# Design review: a minibinder against a transferase

The target is a transferase, possibly a single domain of it: MGISYVEFEDEAGVLRRYRKHVNGRGLVATTAKVDPTAFVDPTAYVDPGAEVQRGAQIGPRAWVDRDAIVAERAVIGVNAHVGRHAVVGRNAVIGPYATVGTDARVQNGARVPRETTVADGDEYRASSEDLRRLGLAA

The starting design is a 76-residue minibinder: METEKEKIQKKFIELLKESATKILELIEEYKEKIKKEDDIEEIADLIDDAMTYIGPLIQRIREFAYYNGIKVKAFQ

Computed backbone of the complex, before any changes:
């Protein structure tokens, strides 16, 4: 079974405590709200105050930063970073190695390409095709 | 007289060296524990424990680099 939690210091010297999530065994902060049905990869991190809603998938080495929200069934790709206070909408897909900046918003159903940076405070909009796909998938 | 950028770079180098040393010590410790073990579940638990301790050391480096504008190809 191994250990069930770990602590480490952040850049401000404050200890953070993480527990292993029931679905995927990834590390989620004790103050994060991560739905039991959300998958968090063993190498991923969900930071303090973040929220990961039902059916979302947090991929390998993905980083869901402080107070970020990953909405229902959103997919966070390998090594992607969802910045502090960012909001990833329902059914959105964040591509591998993409960055969603601080306070940025990704519209429901939008697909952010691999290695793309959504600038701080920006909104990444779903294309017409994304919205049609979302309607069919809903 | 050091600039702020030079001070941050020095701190990052120290963090890298500390983290590398800790990772190597953890690997050696778990290598020795695993050598003594013949039970599949116990070996799997030891591997999982090692990864649980090592992972945060790497994440701490990633976080420092990101928030201080340091780009490292190996870590992004």
């Amino acid at each position: 079974m191994g250990i069930s939690y770990v602590e480490f210091e952040d850049e401000a010297g404050v200890l953070r405590r993480y527990r292993k999530h029931v679905n995927g065994r990834g590390l989620v902060a004790t103050t994060a709200k991560v739905d039991p049905t959300a998958f968090v990869d063993p190498t991923a991190y969900v930071d303090p105050g973040a929220e990961v809603q039902r059916g979302a998938q947090i991929g390998p080495r993905a980083w869901v930063d402080r107070d970020a929200i990953v909405a229902e069934r959103a997919v966070i790709g390998v090594n992607a970073h969802v910045g502090r206070h960012a909001v990833v909408g329902r059914n959105a897909v964040i591509g591998p190695y993409a960055t969603v900046g601080t306070d940025a918003r990704v519209q429901n159903g939008a697909r952010v390409p691999r290695e793309t940076t959504v600038a701080d405070g920006d909104e990444y909009r779903a294309s017409s095709e994304d919205l049609r796909r979302l309607g069919l998938a809903a | 007289m050091e600039t702020e950028k030079e001070k941050i770079q020095k701190k990052f180098i120290e963090l890298l060296k500390e983290s590398a040393t800790k990772i190597l010590e953890l690997i050696e410790e778990y290598k020795e524990k695993i050598k003594k073990e013949d039970d599949i579940e116990e070996i799997a638990d030891l591997i999982d424990d090692a990864m649980t301790y090592i992972g945060p050391l790497i994440q701490r480096i990633r976080e420092f680099a990101y928030y201080n504008g340091i780009k490292v190809k190996a870590f992004q």

Every structure here is a prediction, and every binding outcome is inferred from those models rather than measured.

## The binder's second helix and target W63

Trial 1 makes the binder changes E63→D and Y67→Q, and predicted affinity falls. In the starting design, binder E63 forms a salt bridge with target R16, Y67 hydrogen-bonds to target D65 and R84, and both rest against target W63. The shorter replacements may not reach these partners, but the variant cannot be placed reliably. The starting design remains the parent sequence, the best so far and the basis for the next trial.

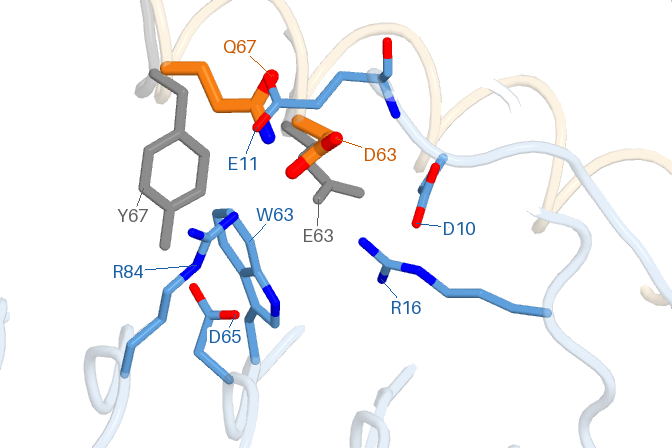
E63→D and Y67→Q are overlaid on the parent's pose near target R16, W63, D65 and R84, with old side chains gray, new ones orange and target residues blue. Only one of the repeated predictions is pictured each time, with dashes for its possible hydrogen bonds; a bond that most other predictions lack is treated as absent in the text.

Trial 2, P56→W with R62→N, scores about level with the parent sequence and is not kept. Binder P56 touches target V6 and F8; tryptophan keeps F8, loses V6 and gains a backbone hydrogen bond to target Y45. Asparagine gives up binder R62's hydrogen bonds to target R61 and N79 and its contact with W63. A gain may offset a loss, or neither change may matter much.

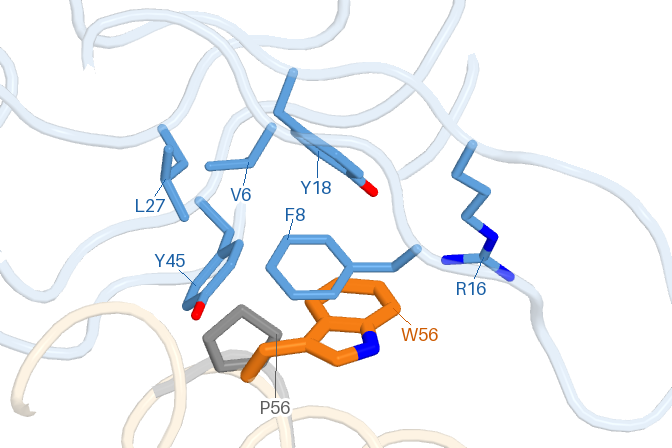
P56→W is shown beside target V6, F8 and Y45.

In trial 3, R62→N, E63→D and Y66→R weaken the modelled interaction. All three original side chains lie against target W63, and binder Y66 also meets target H81. The variant's position is uncertain, so its contacts are unknown. Stripping so much cover from one tryptophan is a plausible cause.

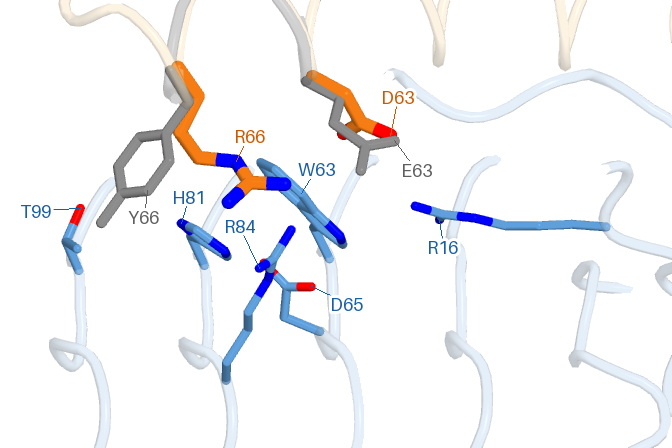
Y66→R and E63→D are overlaid on the parent's pose near target R16, W63 and H81.

Trial 4 pairs R62→L with Q76→R and scores below the parent sequence. Leucine cannot donate the side-chain hydrogen bonds that binder R62 gives to target R61 and N79, while the binder's terminal Q76 only grazes target Y97. Position 62 has more to lose, but no dependable complex emerges to confirm that reading.

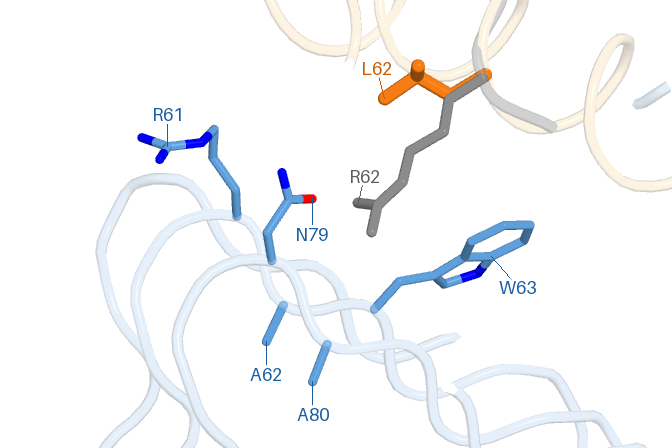
R62→L is overlaid on the parent's pose beside target R61, W63 and N79.

With N68→V and Q76→E in trial 5, predicted affinity falls. Binder N68 only brushes target E11, and Q76 is similarly peripheral at target Y97, yet the variant has no well-defined placement. Such faint contacts do not explain the result.

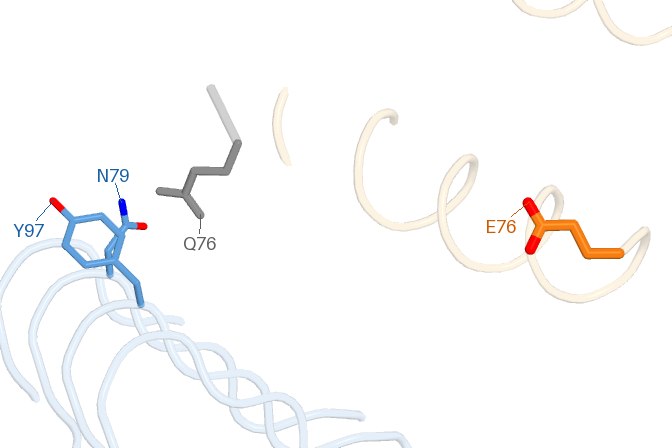
Q76→E is overlaid on the parent's pose near target N79 and Y97.

Trial 6 combines D45→Q, D49→E and E63→F, and the modelled interaction gets weaker. Binder D45 and D49 hydrogen-bond to the backbone of target M1 and I3, respectively, and longer side chains could misalign those bonds. Phenylalanine at 63 cannot keep the salt bridge to target R16. The new complex is too uncertain to distinguish these explanations.

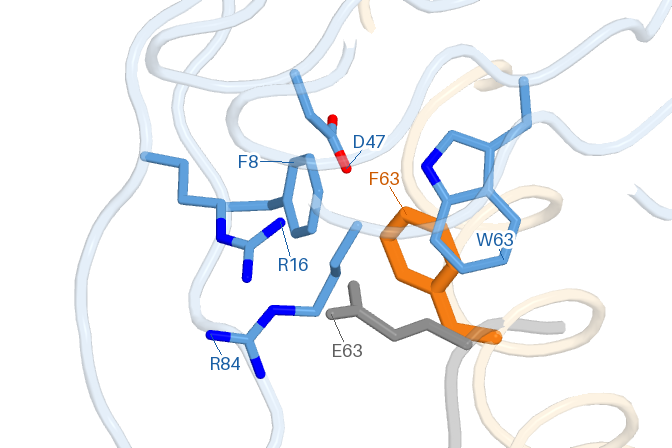
E63→F is shown among target F8, R16, D47 and W63.

Trial 7, R62→K with Y67→W, scores below the parent sequence. Both changes preserve the chemical class, but lysine lacks arginine's spread of donors for target R61 and N79, and tryptophan lacks tyrosine's hydroxyl for target D65 and R84. Lost hydrogen bonds may be responsible, though the variant does not dock convincingly enough to tell.

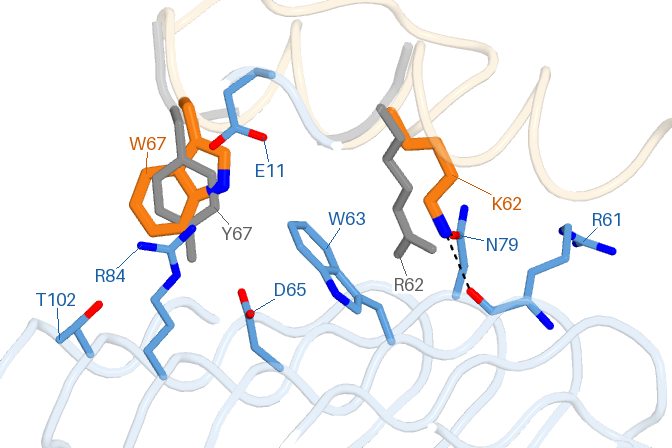
Y67→W and R62→K appear with target R61, W63, D65, N79 and R84.

## The target's strand face and its flanks

Trial 8 introduces P56→A and V72→A, and predicted affinity rises. Binder A56 keeps the contact with target F8, gives up V6 and forms a backbone hydrogen bond to target Y45. Replacing proline restores a backbone NH and may let the helix sit more comfortably. Elsewhere, binder T52 reaches target L27, and Q76 gains a backbone hydrogen bond to target N79. Loop position 72 makes no lasting target contact with either residue, though an indirect contribution is possible. Both changes enter the parent sequence.

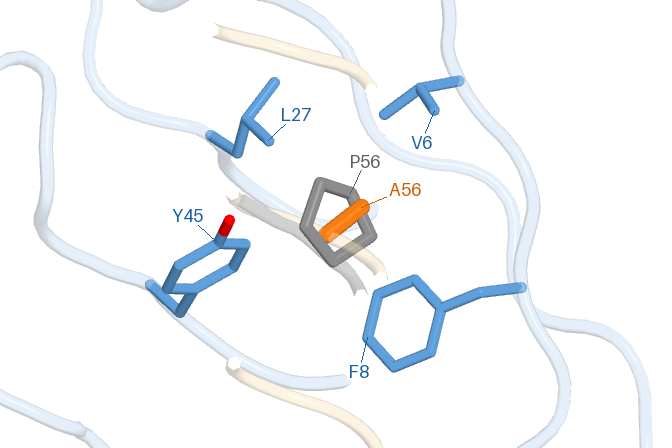
P56→A is shown against target V6, F8, L27 and Y45.

In trial 9, D49→L and Q59→K lower predicted affinity. Leucine still touches target I3 but loses aspartate's hydrogen bond to its backbone, and binder Y53 loses contact with I3. Lysine keeps glutamine's contact with target Y45, adds W63 and forms a salt bridge with D47, but brings its positive charge near target R16. That repulsion, the losses at I3, or both may outweigh the new pairing.

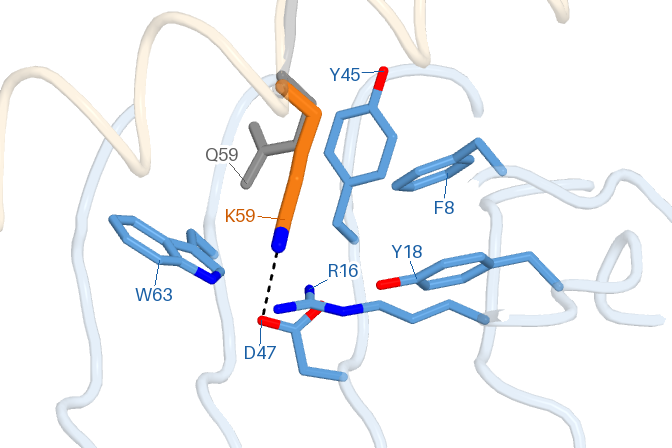
Q59→K is shown among target R16, Y45, D47 and W63.

Trial 10 makes D49→E and Y67→K, and the modelled interaction weakens. Glutamate preserves the charge at 49 but loses the contact with target G2 and the bond to the I3 backbone, suggesting that length matters there. Binder K67 trades tyrosine's contacts with target W63, D65 and R84 for a salt bridge to target E11, which apparently does not repay the combined losses.

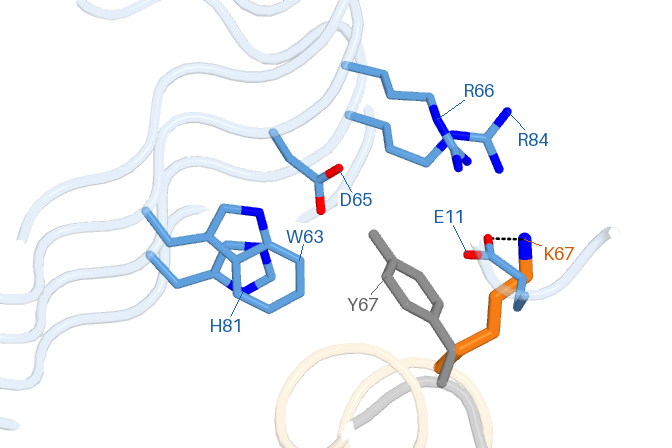
Y67→K appears with target E11, W63, D65 and R84.

Trial 11 changes only Q59→H and scores above the parent sequence. Where glutamine touches just target Y45, histidine nestles among target F8, Y45 and W63 and hydrogen-bonds to D47. Its flat, polar ring seems suited to an aromatic site with an acid at the rim and, being usually neutral, should avoid repelling target R16. H59 is carried forward.

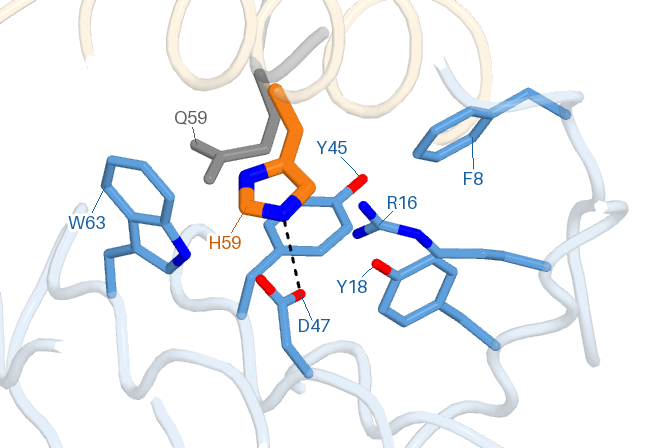
Q59→H is shown among target F8, Y45, D47 and W63.

With D49→M and Y66→I in trial 12, predicted affinity falls sharply. Methionine retains none of aspartate's hold on target G2 and I3. Isoleucine still meets target W63 but no longer reaches H81. Binder Y67 picks up H81 while losing its hydrogen bond to target R84, and binder F64 loses contact with target E11. Both ends of the interface suffer, so neither change can be singled out.

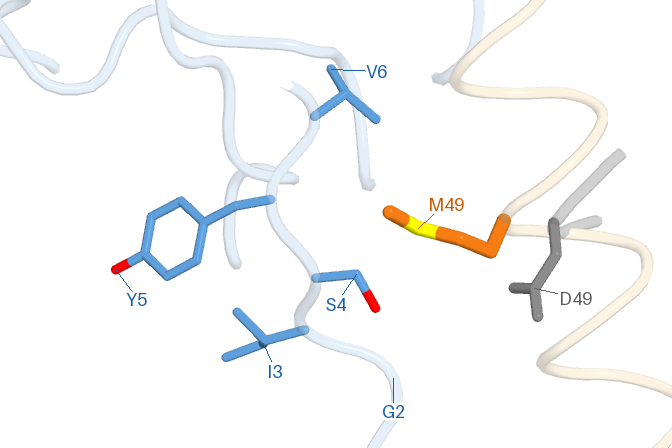
D49→M is shown beside the target segment from G2 to V6.

## The charged patches of the target

Trial 13 brings R60→K and Y67→D, and the modelled interaction gets stronger. Binder K60 does what arginine did, touching target F8 and hydrogen-bonding to the backbone of E9. Binder D67 exchanges tyrosine's contacts with target W63, D65 and R84 for a salt bridge to target R66, which binder E63 now also lies against. Engaging R66 may explain the gain, although the two changes are not separated. Both join the parent sequence.

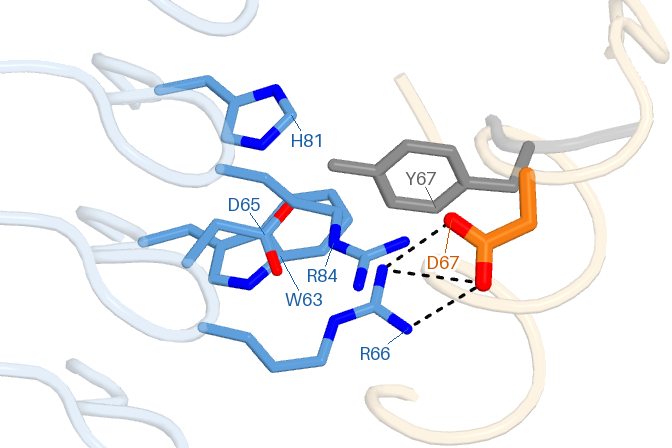
Y67→D appears with target W63, D65, R66 and R84.

Trial 14, the single change H59→Q, scores far below the parent sequence. Glutamine keeps target Y45 but loses W63 and the hydrogen bond to D47. Binder T52 also stops pressing against target K20, and a regained bond from binder R62 to the target N79 backbone does not compensate. Together with trial 11, this isolates histidine's predicted benefit in two backgrounds.

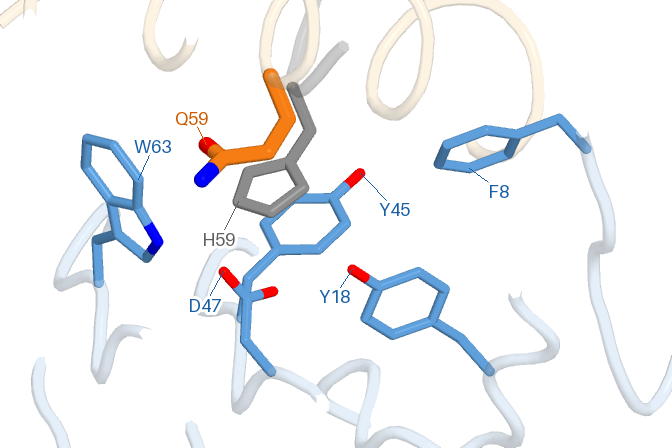
H59→Q is shown beside target Y45, D47 and W63.

In trial 15, D48→E, R62→P and Q76→W make the modelled interaction much weaker. In the parent sequence, binder D48 forms salt bridges with target K20 and R25, R62 leans on target W63, and Q76 skims target N79. The variant yields no trustworthy arrangement. Proline could distort the helix at 62, and the longer acid could upset the charge pairing at 48.

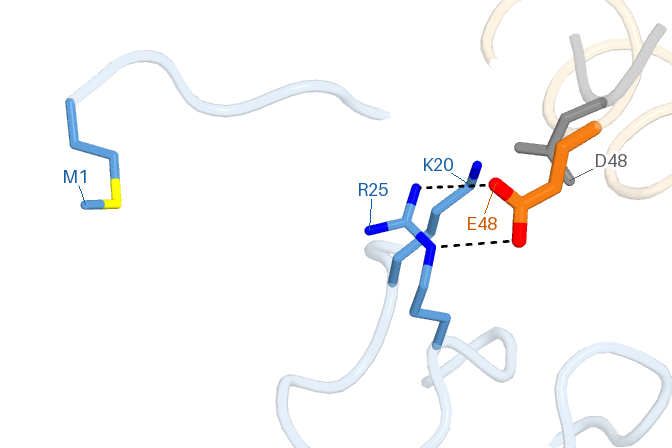
D48→E is shown near target M1, K20 and R25.

Trial 16 combines D49→E, Y53→E and E63→R, and predicted affinity drops. Binder E49 again lacks the bond to the target I3 backbone, while E53 keeps I3 but loses tyrosine's contact with target V6. Reversing the charge at 63 replaces salt bridges to target R16 and R66 with bridges to E11 and D47, and adds a hydrogen bond to Y18. It also puts a positive charge near target R66, so either sign meets some repulsion in this mixed patch.

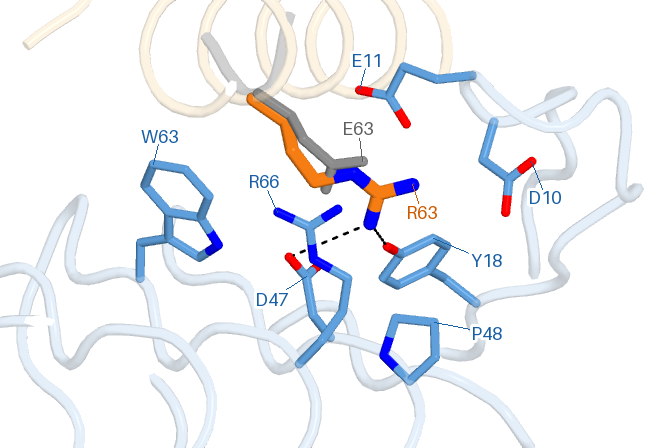
E63→R appears among target E11, Y18, D47, W63 and R66.

Trial 17 makes A50→L, Y53→L and D67→Y, and scores above the parent sequence. Binder Y67 gives up the salt bridge to target R66 and returns to W63, D65 and R84, hydrogen-bonding to D65. Binder R62 regains its bond to the target N79 backbone. Binder L53 keeps target I3 but not V6, and position 50 has no consistent target contact before or after. The leucines may support the helix, and because they arrive with the tyrosine, the best residue at 67 remains unsettled. All three changes are kept.

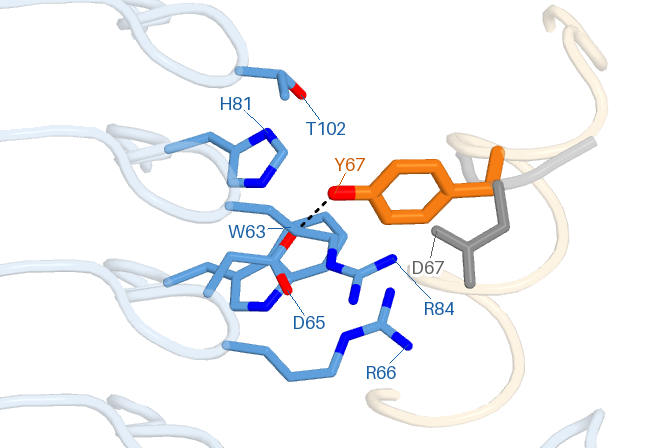
D67→Y is shown with target W63, D65, R66 and R84.

## Around target K20, R25 and L27

With D48→E, A56→L and N68→G in trial 18, predicted affinity falls steeply. Binder E48 pairs with target R25 but loses K20. Binder L56 reaches target V6, Y18, L27 and Y45 at the cost of F8 and the backbone hydrogen bond to Y45. Glycine removes a marginal contact with target E11 and may loosen the helix. Binder Y67 gains a hydrogen bond to target R84, while Q76 loses its bond to target N79. Any of the three changes could contribute.

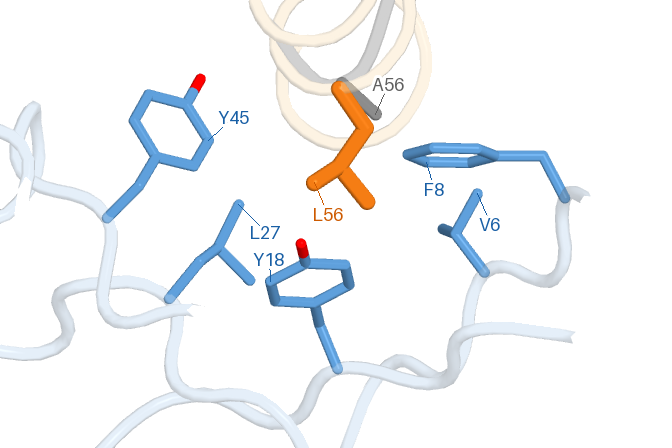
A56→L is shown among target V6, F8, Y18, L27 and Y45.

Trial 19 changes only D48→L, and the modelled interaction becomes far weaker. Leucine forfeits the salt bridges to target K20 and R25 and finds no stable partner. One helical turn away, binder T52 loses its hydrogen bond to target K20 and its contacts with K20 and I3. The aspartate appears to anchor this stretch of helix, and it stays.

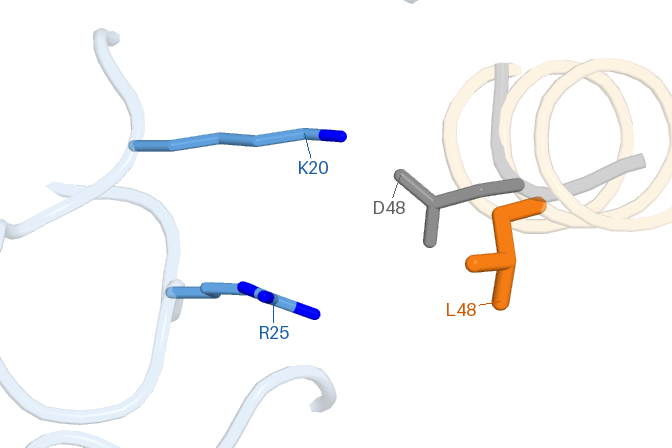
D48→L is shown beside target K20 and R25.

## The whole interface

The best design comes from trial 17 and scores far above the start, with a confidently predicted interface. It carries A50→L, Y53→L, P56→A, Q59→H, R60→K and V72→A.

Its sequence is: METEKEKIQKKFIELLKESATKILELIEEYKEKIKKEDDIEEIADLIDDLMTLIGALIHKIREFAYYNGIKAKAFQ

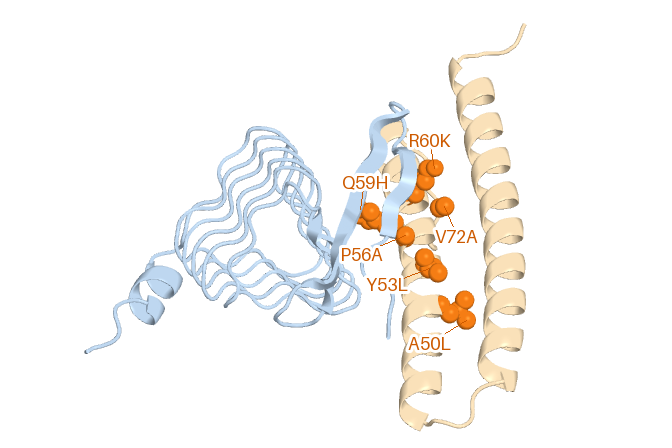
The final complex shows the target in pale blue and the binder in pale orange, with side chains that differ from the start as orange spheres.

The predictions favor a binder helix that pairs short acids with the target's N-terminus and nearby basic residues, then presents rings to the surface around target Y45 and W63. Single changes support two binder positions directly: aspartate at 48, for target K20 and R25, and histidine at 59, for target Y45, W63 and D47. Aspartate also looks preferable at 49, where it bonds to the target I3 backbone. Every replacement there scores lower, though always alongside other changes.

The remaining preferences rest on contacts and combined changes. They favor a small polar threonine at binder position 52 for target K20, a hydrophobic side chain at 53 for target I3, and alanine at 56 and a long basic residue at 60 beside target F8. Binder R62, E63, Y66 and Y67 surround target W63, with aspartate a possible alternative at 67 through target R66.

The models argue against hydrophobic residues or longer acids at binder positions 48 and 49, glutamine at 59, and replacing several neighbors of target W63 at once. Proline and glycine substitutions in the contact helix also deserve caution. An added salt bridge or broader packing does not reliably raise predicted affinity when existing hydrogen bonds are lost along the way.